The nanobody covers a mostly hydrophobic patch where a β-strand runs through a short loop into a leucine-rich helix. The patch belongs to the target, PTS sorbose transporter subunit IIC from Bacillaceae, and the sequence here may be just one domain of that protein.

Target: MKVQVLKPVFAETASQLVNTASRFPETILLRKEHWVVDAKSLLGVLALSLQPGQTLEITVENGELEGIKEAFLSLDLFKKA

Starting nanobody (VHH): QVQLVESGGGLVQAGGSLRLSCAASGSIGSIEAMGWYRQAPGKERELVAAILSDGRTIYADSVKGRFTISRDNAKNTVYLQMNSLKPEDTAVYYCNFLILRPVGGGRRLYDYWGKGTPVTVSS

Backbone model:
């Protein structure tokens, strides 16, 4: 799933993203340009330095994306791109 | 494999200072971020400070102005200078490195954790 970032992802919003990802047993990957981080990694999410207008791809290594997609979109950090 | 070794913890009086160090050794790819977390008894692990590859720093609100994160890239080492210590800073402190491994054909970044170093701040 490709999304566009709506808000800077830092401290509190990065923690919200990580906590949401951690609700799921699946490995969830955030893909920005060349880099791939685990969505459950707070340091990884911070290192991506997500800013409004940037494009991000969300993928699941083993399992279905649809339930995870709804949880991530409900954060108001992303919109479908 | 990558090993992270923390040092510098211990017992200190309130108002005192400690300097934590964490060095990475082993077969290391590119280090993209370094950070310090802490976990107090009965609480969840929380981010204390992070330093990104471009030099930007991030601090928890509870430590801003008292703690300073720094690094020595030649030594693959991150530091945490802790000043004006308070009893509520008592915790086990863990270092965390985000490292790019060249294996797998992708640019996936992996977290590595130290074993932790206890810090006790007495009143």
């Amino acid at each position: 799933m490709k999304v566009q970032v709506l808000k800077p992802v830092f401290a509190e919003t990065a923690s919200q993203l990580v906590n949401t990802a951690s609700r799921f047993p699946e490995t969830i990957l955030l893909r920005k340009e060349h880099w791939v981080v685990d969505a459950k990694s707070l340091l990884g999410v911070l290192a991506l330095s997500l800013q409004p207008g940037q494009t991000l791809e969300i993928t699941v290594e083993n399992g279905e994306l649809e339930g995870i997609k709804e949880a991530f979109l409900s954060l108001d950090l992303f919109k479908k791109a | 494999q990558v090993q992270l070794v923390e040092s510098g913890g211990g017992l200190v009086q309130a108002g005192g200072s400690l300097r934590l160090s964490c060095a990475a050794s082993g077969s290391i790819g590119s280090i993209e971020a370094m950070g310090w977390y802490r976990q107090a008894p009965g609480k969840e692990r929380e981010l204390v400070a992070a330093i990104l590859s471009d030099g930007r720093t991030i601090y928890a609100d509870s430590v801003k102005g008292r703690f300073t994160i720094s690094r020595d890239n030649a030594k693959n080492t991150v530091y945490l200078q802790m000043n004006s210590l308070k009893p509520e800073d008592t915790a086990v402190y863990y270092c965390n490195f985000l490292i790019l491994r060249p294996v797998g054909g992708g640019r996936r970044l992996y977290d590595y954790w130290g074993k932790g170093t206890p810090v006790t701040v007495s009143s």

All structures are modeled, and every effect on binding is a computed estimate that has not been tested experimentally. Numbering runs sequentially along each chain and follows no antibody scheme.

At the outset, the binder's CDR3 runs along the target strand, with R107 and L109 making backbone hydrogen bonds to target V36. Binder A33, N96 and L98 gather around target L43 on the helix, binder L47 meets target L42, and binder L52 and I58 meet target L46. Binder D111 and R56 hydrogen bond to target S41 and S49, respectively. Each round mutates the binder and compares the result with the reference, the best design up to that point.

Round 1. The model says L109N leaves binding about where it was. In CDR3, leucine bonds through its backbone to target V36 and rests against V37. Asparagine keeps both interactions and adds side-chain contact and a further hydrogen bond with V36. Meanwhile, binder R107 loses its contact with target H34 and its backbone bond to V36, so gains and losses may cancel. The starting design remains the reference.

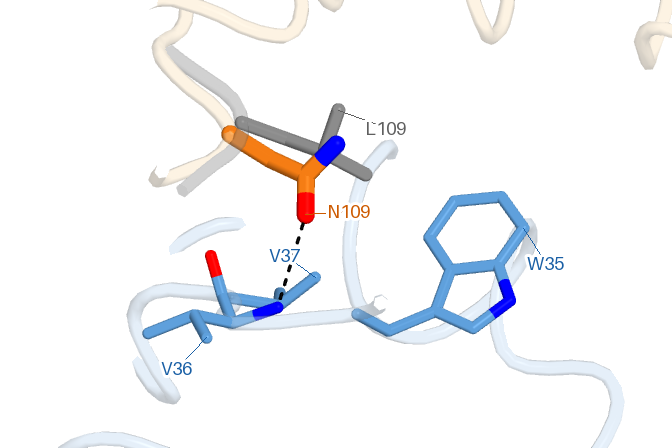
L109N near target W35, V36 and V37, with the old side chain gray, the new one orange and target residues blue. Only one of the repeated predictions is pictured each time, with dashes for its possible hydrogen bonds; only those that persist from model to model count as bonds in the text.

Round 2. With R108L, predicted binding comes out weaker than for the reference. Both side chains at this CDR3 position touch target V36, so the contacts do not explain the drop. Simply making the residue hydrophobic is evidently not enough, and R108 stays.

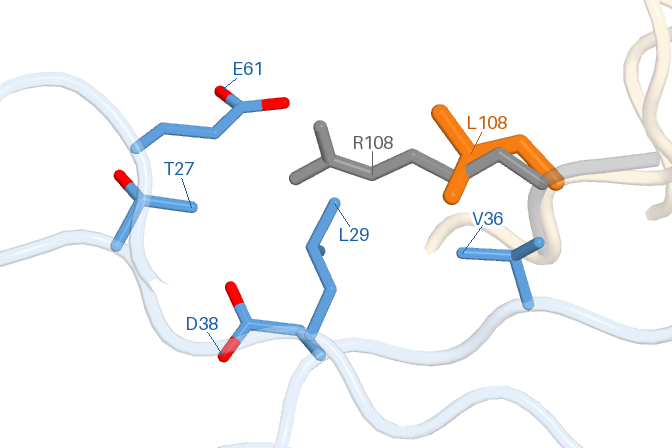
R108L with target T27, L29, V36, D38 and E61.

Round 3. A quick pass on N96V suggests it is neutral for predicted binding. This residue at the base of CDR3 lies against target L43 as either asparagine or valine. A nonpolar side chain might seem the better partner for leucine, but it reaches nothing new, and the mutation is not kept.

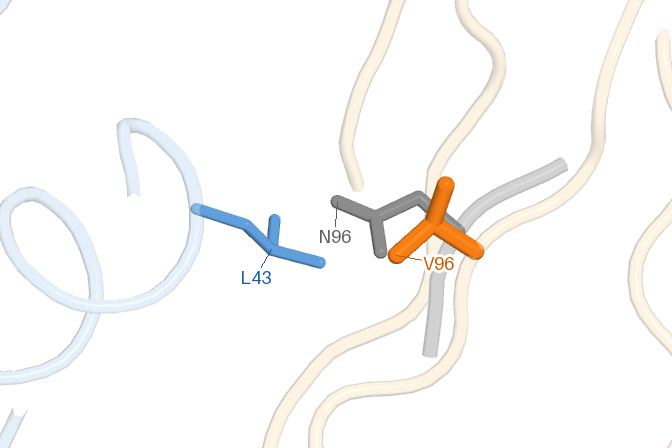
N96V beside target L43.

Round 4. The binding outlook for G106L is likely positive in the model. Glycine at this CDR3 position has no consistent contact with the target, whereas leucine settles against target V36. The gain plausibly comes from covering more of that hydrophobic side chain, and replacing glycine may also make the loop less floppy. G106L becomes the reference.

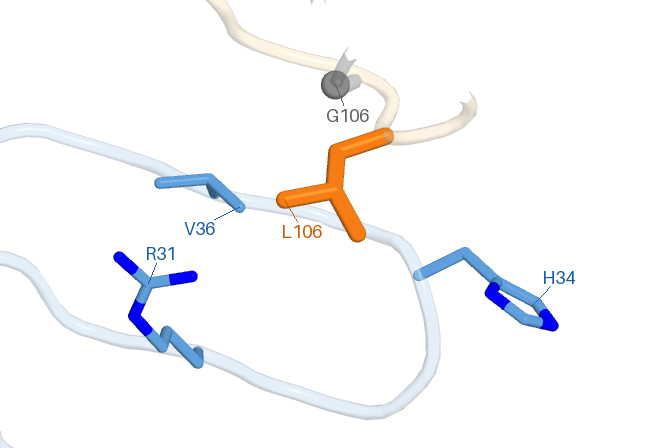
G106L with target R31, H34 and V36.

Round 5. Per the model, L109W moves binding downward relative to the reference. Binder L109 now lies against target W35 and V37 while holding its backbone bond to V36. Tryptophan preserves all of this and extends to target A47 and L48. The wider contact brings no benefit, perhaps because the bulky ring fits awkwardly between strand and helix. L109 stays.

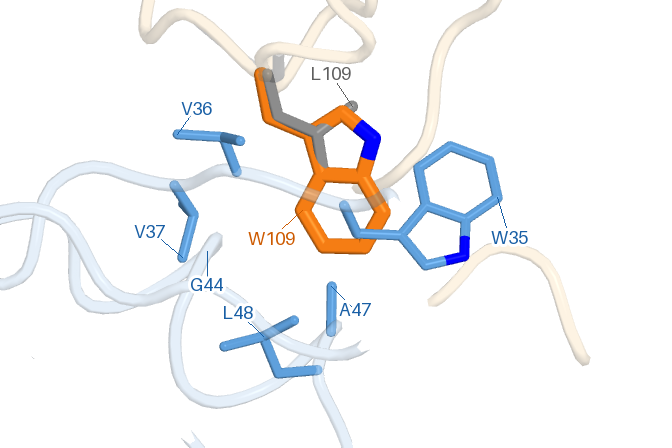
L109W among target W35, V36, V37, G44, A47 and L48.

Round 6. Once N96T is in place, binding is expected to stay level with the reference. Threonine touches target L43 just as asparagine does. Taken with the valine result, this suggests that a small side chain serves here whether or not it is polar. N96 is retained.

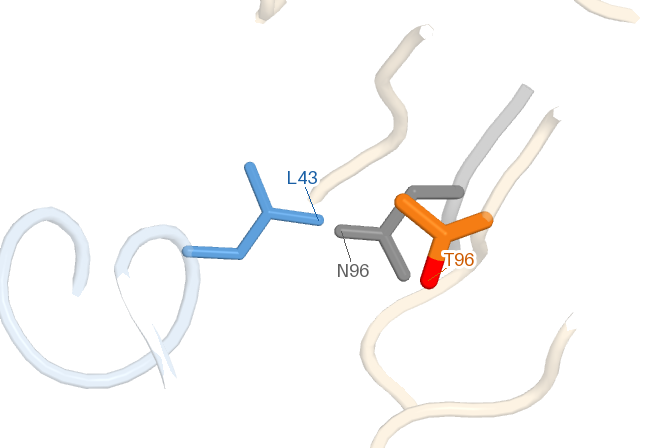
N96T beside target L43.

Round 7. The model says D111N greatly weakens the interface. Aspartate in CDR3 hydrogen bonds to target S41, and so does asparagine, while binder L100 even gains contact with target W35. The two side chains are nearly the same shape, so the lost negative charge is the likely cause. S41 sits just ahead of the helix, and the amino end of a helix generally welcomes a carboxylate. D111 stays.

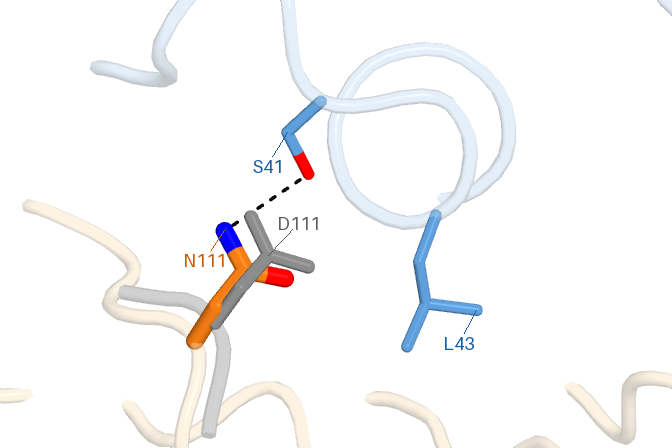
D111N with target S41 and L43.

Round 8. With R107Q, computed binding falls below that of the reference. In the current CDR3, R107 forms backbone hydrogen bonds with target H34 and V36 and lays its side chain against W35. Glutamine keeps the backbone bonds but loses W35. Arginine's long chain and flat, positive tip are well suited to a tryptophan ring, which may be what is missed. The mutation is dropped.

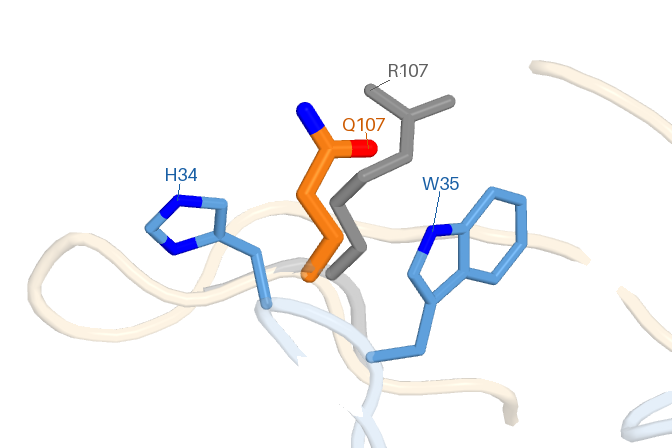
R107Q next to target H34 and W35.

Round 9. A first look at R107W points to a large loss of predicted binding. The new tryptophan fails to take over arginine's contact with target W35, and the backbone bond to H34 also goes, leaving the one to V36. The rigid ring may disturb the pairing between loop and strand. The reference is unchanged.

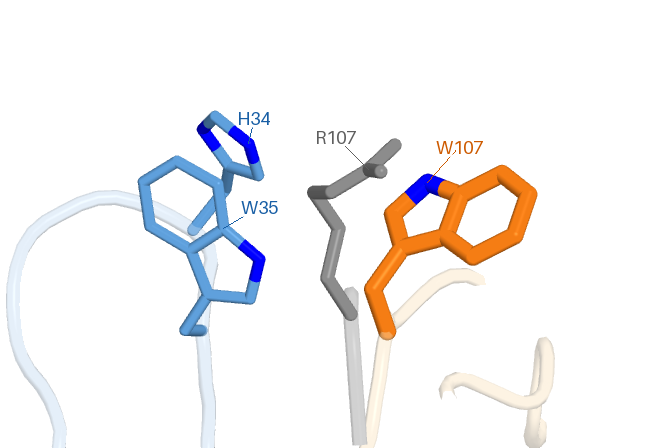
R107W next to target H34 and W35.

Round 10. For R107V, the modeled binding outlook is negative. Valine generally suits strand-like backbones, and the bonds to target H34 and V36 survive, but the contact with W35 does not. Every replacement tried here gives up W35, and the one that also loses a backbone bond fares worst. R107 stays.

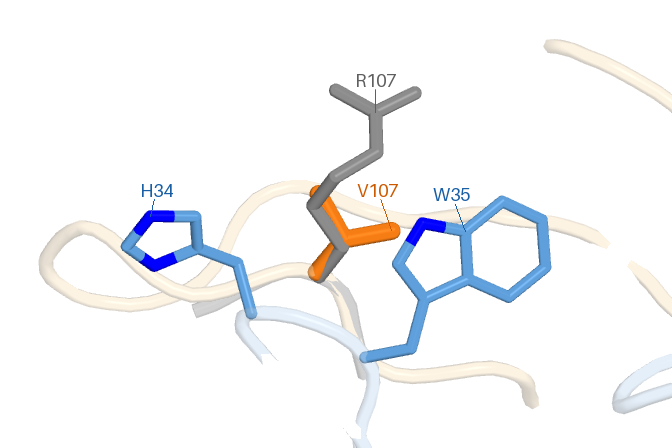
R107V next to target H34 and W35.

Round 11. According to the model, D111F sends binding sharply downward. Phenylalanine has neither aspartate's charge nor a side chain able to hydrogen bond to target S41. The model cannot place this variant on the target reliably, so its contacts are uncertain. The result fits a need for a compact acidic residue, and D111 is kept.

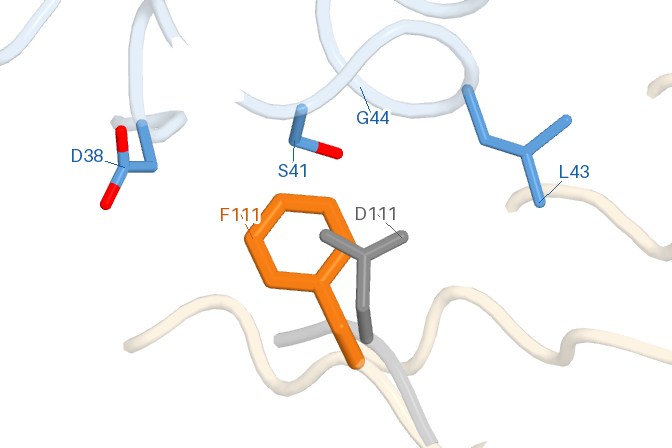
D111F laid onto the earlier design's pose, with target D38, S41, L43 and G44.

Round 12. With the M34L variant, binding is expected to match the reference. This CDR1 residue only grazes target L43, as methionine or as leucine. A conservative swap at the margin of the interface has little to change, and M34 stays.

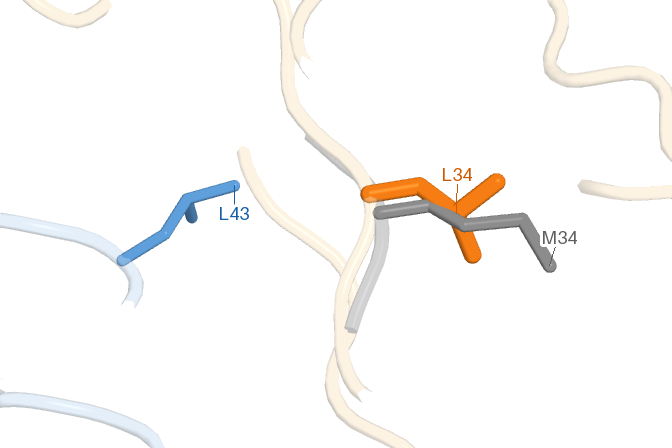
M34L near target L43.

Round 13. The model says R108Y strengthens the interface. In the reference, R108 touches target V36 and forms a salt bridge with target E61. Tyrosine gives up the salt bridge and keeps V36. Since leucine here was unfavorable, a broad, flat ring may cover this face of the strand better than a branched chain does, although leucine was tried before G106L was present. G106L/R108Y becomes the reference.

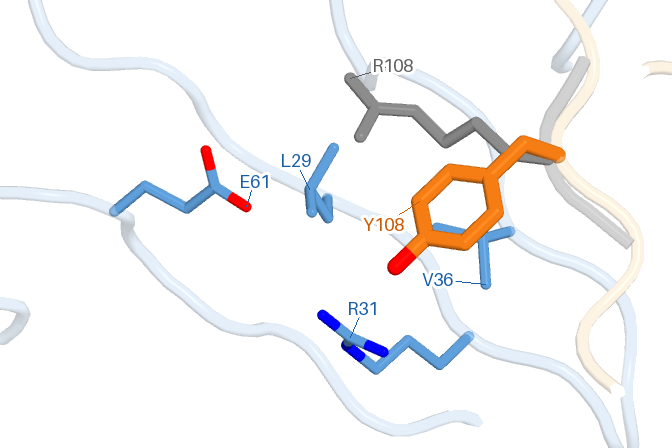
R108Y with target L29, R31, V36 and E61.

Round 14. With A33I, modeled binding comes out weaker than for the reference. Alanine in CDR1 sits against target L43, and isoleucine reaches target A47 as well. The surroundings then rearrange. Binder Y37, L47 and A50 pick up L43, while binder I58 loses target L46, N96 loses L43 and L98 loses G44. The larger side chain appears to shift how the helix seats on the nanobody. A33 stays.

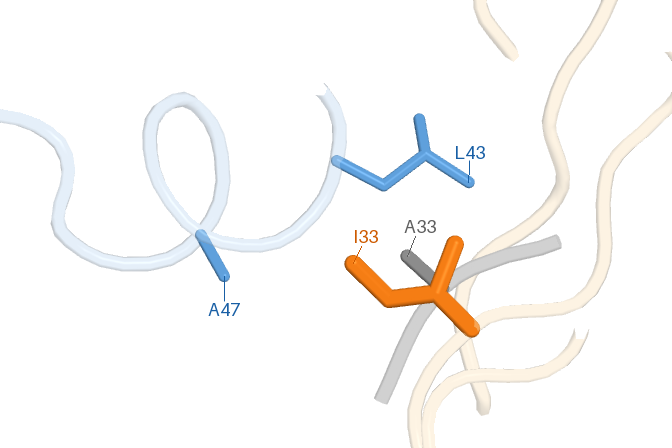
A33I with target L43 and A47.

Round 15. A quick pass on Y108F shows no real change in predicted binding. Phenylalanine lies against target V36 as tyrosine does. The hydroxyl therefore seems dispensable, which supports the idea that the ring is what counts at this position. Y108 is retained.

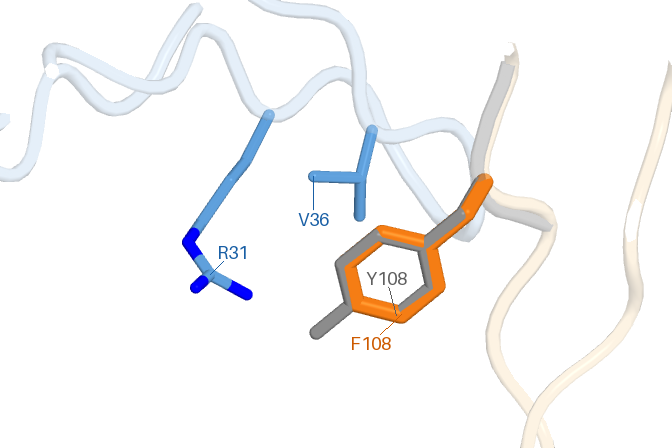
Y108F with target R31 and V36.

Round 16. The computed binding outlook for G105L is neutral. This CDR3 position only brushes target H34, with or without a side chain, and the neighboring binder L106 loses its own contact with H34. The added leucine finds no real surface to cover, and the mutation is not kept.

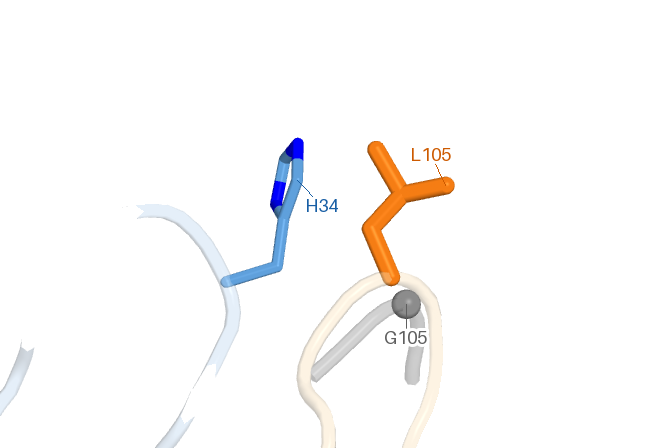
G105L near target H34.

The best design overall is G106L/R108Y. Its predicted binding is far better than that of the starting nanobody, and its interface is modeled with confidence.

Final nanobody: QVQLVESGGGLVQAGGSLRLSCAASGSIGSIEAMGWYRQAPGKERELVAAILSDGRTIYADSVKGRFTISRDNAKNTVYLQMNSLKPEDTAVYYCNFLILRPVGGLRYLYDYWGKGTPVTVSS

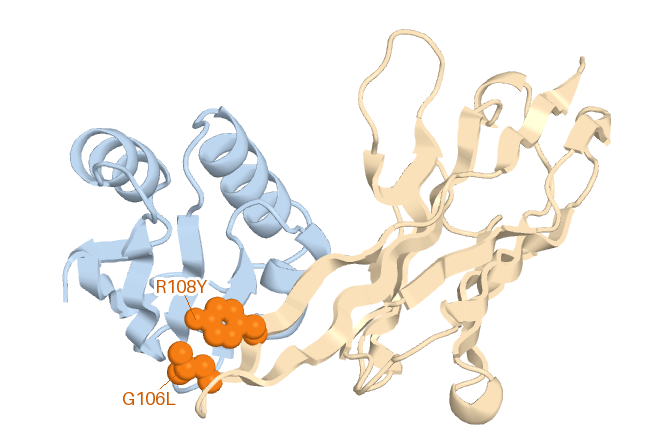
The whole final complex, with the target pale blue, the binder pale orange and the side chains that differ from the start as orange spheres.

Along the target strand, the predictions favor a CDR3 that pairs through its backbone, at binder positions 107 and 109, with target H34 and V36. They favor covering V36 with leucine at binder 106 and an aromatic ring at 108, where tyrosine and phenylalanine do equally well. Arginine is preferred at binder 107, against target W35, and a medium-sized residue such as leucine at 109, against W35 and V37.

Around the helix, the predictions strongly favor aspartate at binder 111 for target S41, and even its neutral counterpart is a poor substitute. Target L43 is best met by alanine at binder 33, with asparagine, valine or threonine tolerated at 96. Binder L47, I58, L98 and R56 complete the modeled interface at target L42, L46, L43/G44 and S49, respectively, though none of them is varied here.

The changes to avoid, by these estimates, are removing the acid at binder 111, replacing R107, putting leucine at 108, and adding bulk at 33 or 109, where the extra contacts come with weaker predicted binding. Leucine at the marginal positions 34 and 105 offers no expected gain.